Designing a nanobody against a fungal lipocalin-like protein

The target was a lipocalin/cytosolic fatty-acid binding domain-containing protein from leotiomyceta: MRPFSVVSLLVATTAAKKAIPSLWDSQCFYPQGDPGFELDSYLGRWYQVAGTIAPFTADCKCIFAEYELNDNGTVQVNNTCQAGNKPVSILGTATPADPEYGPAGVFRVQFPRGGPPDCPGPNYIVQDYSVEFALVQSNNFTTLFILSRQQHPEEKLIDVLRDSAVTIRGLSTVL

The starting binder was a nanobody: QVQLVESGGGLVQPGRSLRLSCAASGYTIRRGFAAWYRQAPGKQRELVASIYVSGRIDYADSVKGRFTISRDNGKNTVYLQMNSLKPEDTAVYYCNVGRNSYWGQGTQVTVSS

The site comprised target helix residues D40 and S41, strand residues R45, E66, E68 to N70 and Q76, and loop residues L43, G44, D71 and R149. The nanobody's CDR1 loop faced E68 to D71, CDR2 lay near D40 and L43, and CDR3 near R45 and R149. Numbering runs sequentially along each chain, without an antibody scheme. All structures and outcomes here came from prediction, and none was measured. Mutations were always in the binder, and the starting design was the first baseline.

The first design combined R56H and S101W. R56 had formed a salt bridge with target E38, while S101 grazed R45 and E66. Predicted binding was greatly reduced, and no reliable pose emerged. Losing the salt bridge or inserting a bulky indole could each have been responsible.

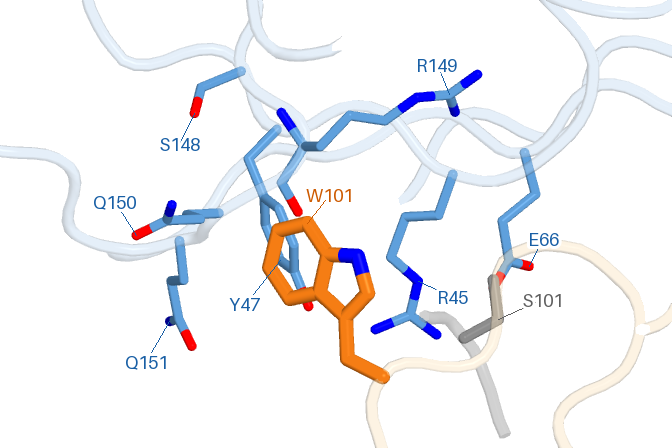
S101W overlaid on the earlier pose near target R45, E66 and R149, with the old side chain gray, the new one orange and target residues blue. Each close-up shows one of several predicted models, with close polar atoms joined by dashes; the discussion ignores those that don't recur across predictions.

R99L replaced an arginine that hydrogen-bonded to the backbone of target S41 and rested against the similarly charged R149. The predicted loss was large, leaving the binder's placement uncertain. Removing charge repulsion was evidently not enough; branched leucine may have fitted poorly where a long, flexible chain had lain.

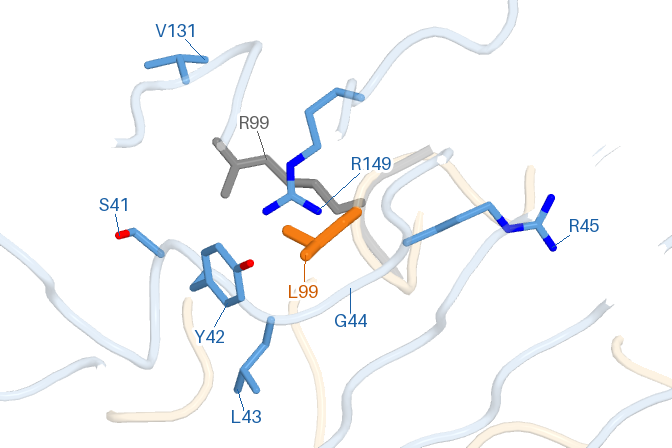
R99L overlaid on the earlier pose near target S41, G44 and R149.

A34S and I57A changed residues with no steady target contact. The modelled interface improved, and this design became the baseline. Neither new residue made steady contact either, so any effect was probably indirect, perhaps through loop positioning.

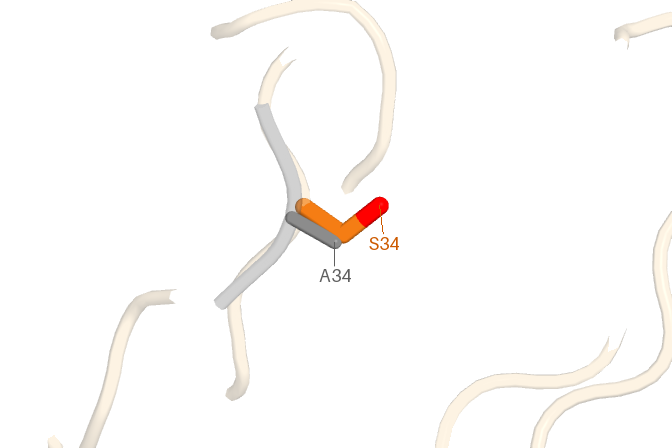
A34S, with no target residue close enough to draw.

G98N added a side chain to a glycine whose backbone hydrogen-bonded to that of target R45. Predicted affinity was lower. The asparagine only brushed target L43 to R45 and E66 to E68. The backbone bond disappeared, as did binder R99's bond to target S41, suggesting that a side chain here displaced the loop.

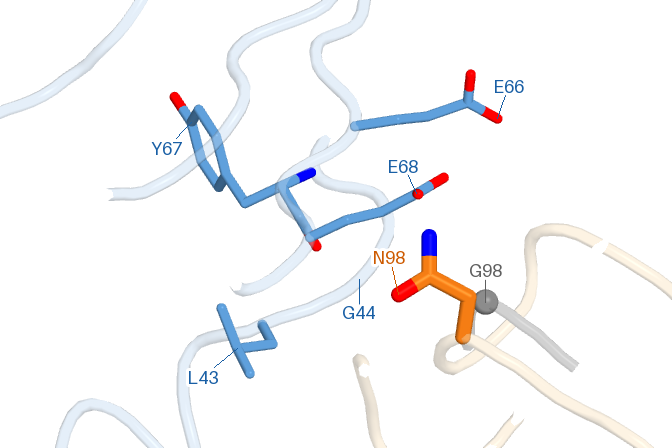
G98N beside target L43, G44, E66 and E68.

Next, G98N was paired with R99M. In the baseline, both old residues made backbone hydrogen bonds with target R45, and R99 also bonded to S41 and packed against G44 and R149. The pair was predicted to destabilize the complex severely, with no dependable pose. The loss exceeded that of G98N alone, perhaps because both anchors of the loop were disturbed.

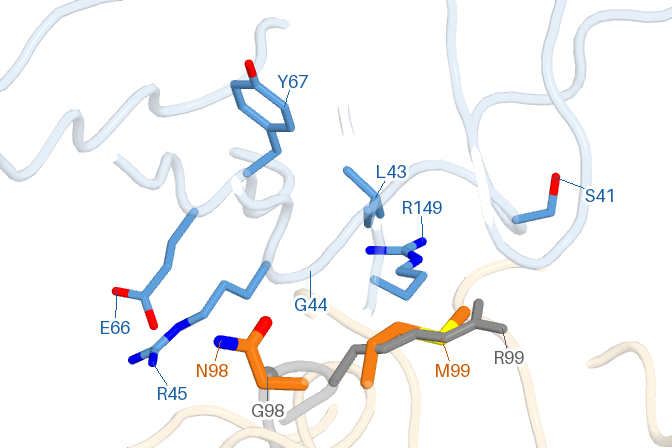
G98N and R99M near target S41, G44, R45 and R149.

R99M was then combined with S101A, replacing that same arginine and a serine now hydrogen-bonded to target E66. Predicted binding was improved, making this the new baseline. M99 packed against target G44 and R149, A101 against R45, and binder Y102 gained packing on E66. Methionine plausibly kept arginine's unbranched reach without its repulsion, which leucine could not do, although neither mutation was tested alone.

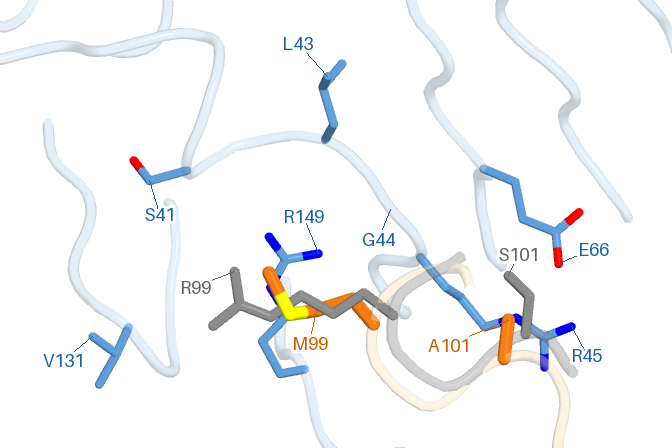
R99M and S101A near target G44, R45, E66 and R149.

D58E lengthened an acidic residue that had no steady contact with the target. Predicted binding was essentially unchanged, and the baseline stayed. E58 made no lasting contact either, and a new salt bridge between binder R56 and target D40 brought no evident benefit.

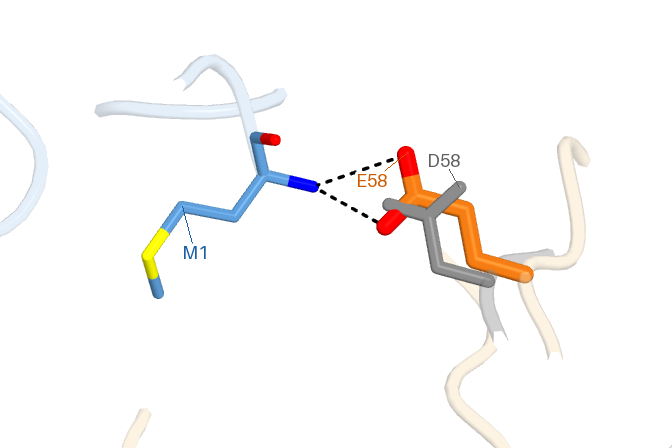
D58E with target M1.

V53K came together with M99N. V53 had packed against target L43 and L69 and hydrogen-bonded through its backbone to D40, while M99 lay against G44 and R149. The modelled interface deteriorated sharply and had no trustworthy pose. Both mutations put polar groups where nonpolar ones had packed, so either could have been costly.

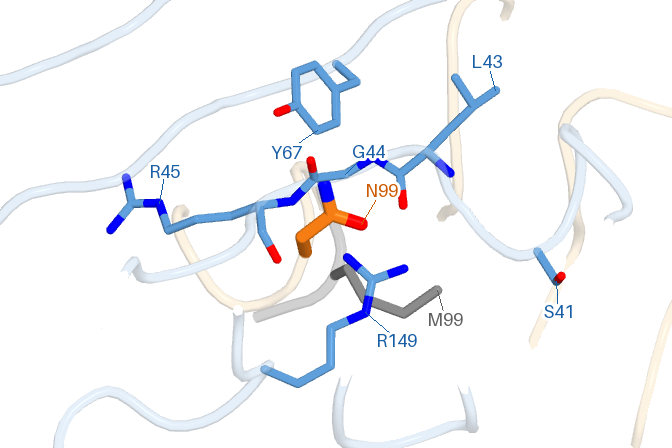
M99N overlaid on the earlier pose near target G44, R45 and R149.

R30N and V53D altered the arginine salt-bridged to target D71 and the valine against L43 and L69. Predicted affinity was far lower, with no convincing placement. Asparagine could not supply the positive charge, and aspartate would have brought a negative one close to the leucines and D40; their separate costs were unknown.

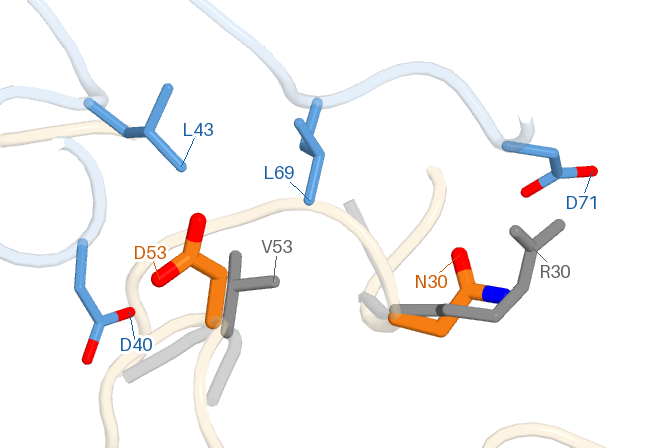
R30N and V53D overlaid on the earlier pose near target D40, L43, L69 and D71.

R30L with A101G again changed the partner of target D71, along with the alanine packed against R45. This gave a large predicted loss and no reliable pose. The missing salt bridge was one plausible cause; another was that glycine removed packing and loosened CDR3.

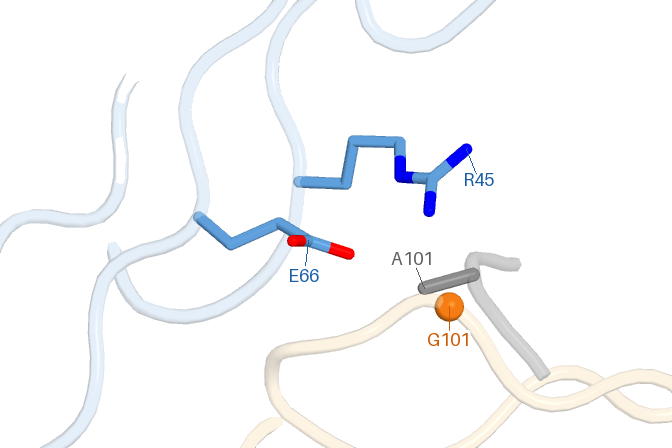
A101G near target R45 and E66.

Y52W and R56L replaced a tyrosine resting on target D40 and S41 and an arginine that only skimmed D40. Predicted binding fell steeply, and the pose was uncertain. Tryptophan may have been too large, or R56's charge may have helped near this acidic patch despite its slight contact.

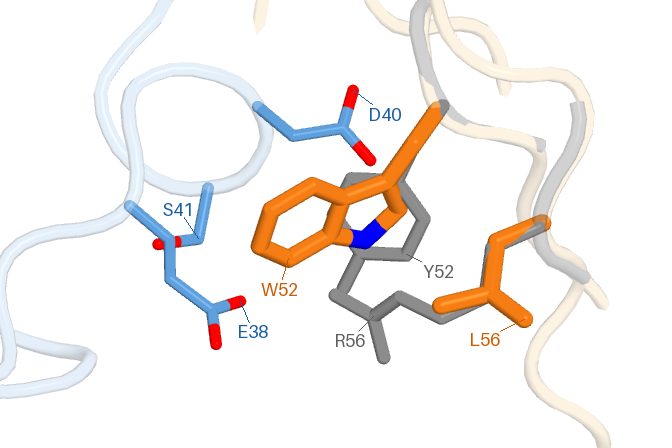
Y52W and R56L overlaid on the earlier pose near target E38, D40 and S41.

Y102N shortened a tyrosine that both packed against and hydrogen-bonded to target E66. The mutation was predicted to destabilize the complex strongly, leaving no credible pose. Asparagine can form hydrogen bonds, but probably lacked the reach and surface of the phenolic ring.

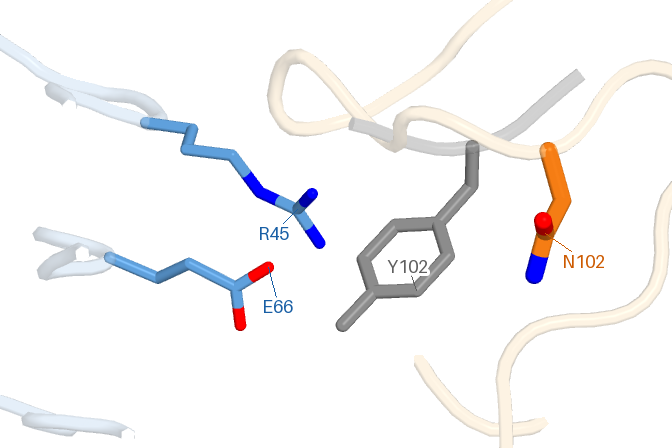
Y102N overlaid on the earlier pose near target R45 and E66.

R31H was combined with Y52G. R31 had packed and formed a salt bridge with target E68 and hydrogen-bonded to the L69 backbone, N70 and Q76; Y52 covered D40 and S41. Predicted affinity dropped greatly, and the binder found no dependable position. Shorter, mostly neutral histidine was unlikely to sustain that network, while glycine removed the ring entirely.

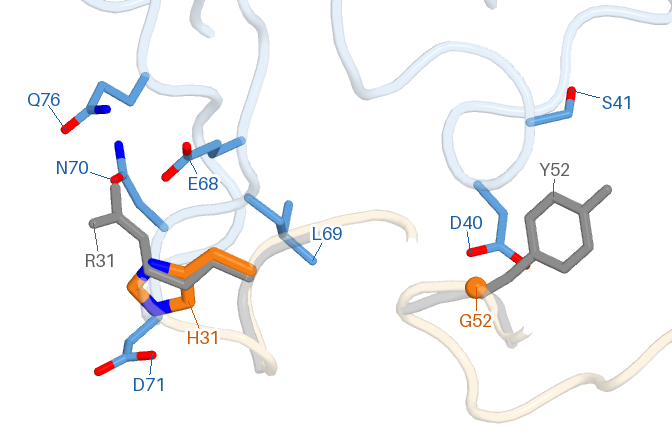
R31H and Y52G overlaid on the earlier pose near target D40, S41, E68, L69 and N70.

F33Q replaced a CDR1 phenylalanine that had no steady target contact. The result was a predicted gain, and the design became the baseline. Q33 also lacked steady contact, so the contacts did not explain the gain.

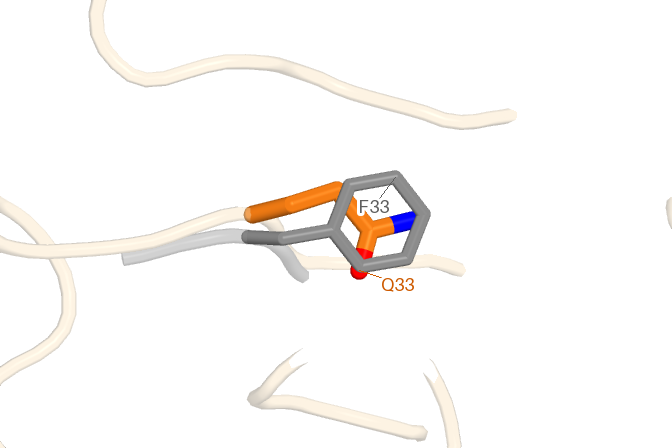
F33Q, with no target residue near enough to show.

G98R and M99N changed the glycine bonded to the backbone of target R45 and the methionine against G44 and R149. Predicted binding was much reduced, with no reliable pose. Arginine may have displaced the loop, as G98N appeared to, while asparagine offered less packing surface than methionine.

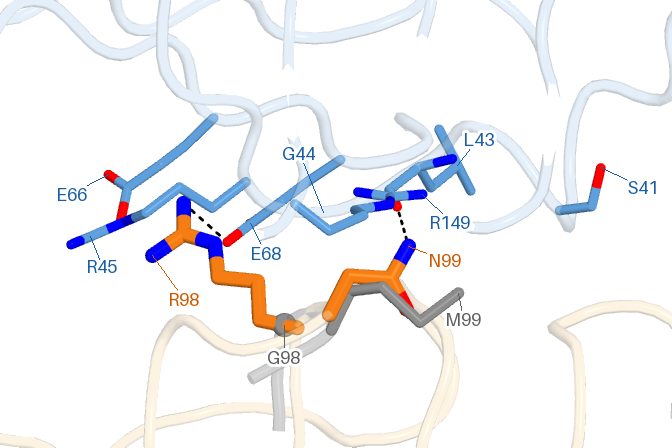
G98R and M99N near target G44, R45, E66 and R149.

V53L and R56L replaced the valine contacting target D40 and L43 and the arginine grazing D40 and S41. The modelled interface deteriorated badly, and no pose was convincing. Leucine may have been too bulky at position 53, but R56L had also appeared in an earlier large loss, so the cause remained open.

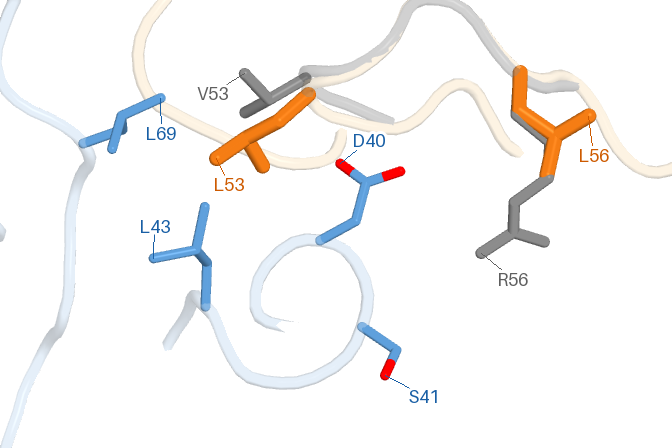
V53L and R56L overlaid on the earlier pose near target D40, S41, L43 and L69.

The best design carried F33Q, A34S, I57A, R99M and S101A. Its interface was confidently modelled, and its predicted binding was greatly improved over the start: QVQLVESGGGLVQPGRSLRLSCAASGYTIRRGQSAWYRQAPGKQRELVASIYVSGRADYADSVKGRFTISRDNGKNTVYLQMNSLKPEDTAVYYCNVGMNAYWGQGTQVTVSS

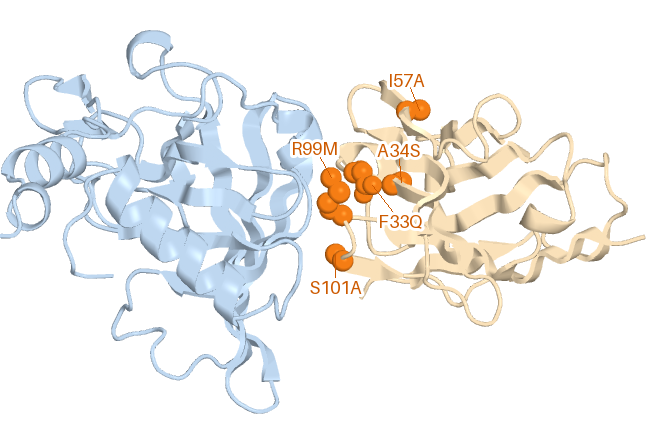
The final complex, with the target pale blue, the binder pale orange and the mutated side chains as orange spheres.

The predictions favored a binder with arginines at positions 30 and 31, facing target D71 and E68, with Y27 also packed against E68. In CDR2 they favored Y52 and S54 at target D40, compact nonpolar V53 at L43, and retaining R56. Where these positions were mutated, it was always in pairs, so their individual importance remained uncertain. In CDR3 they favored G98 for the backbone bond to target R45, flexible M99 against G44 and R149, small A101 against R45, and aromatic Y102 at E66. Outside the direct contacts, they favored Q33 and the S34 and A57 pair.

The clearest things to avoid, by prediction, were a side chain at binder position 98, leucine at 99 and asparagine in place of Y102. Paired mutations also argued against charge or extra bulk at 53, asparagine at 99, and giving up the arginines that faced the target's acidic residues.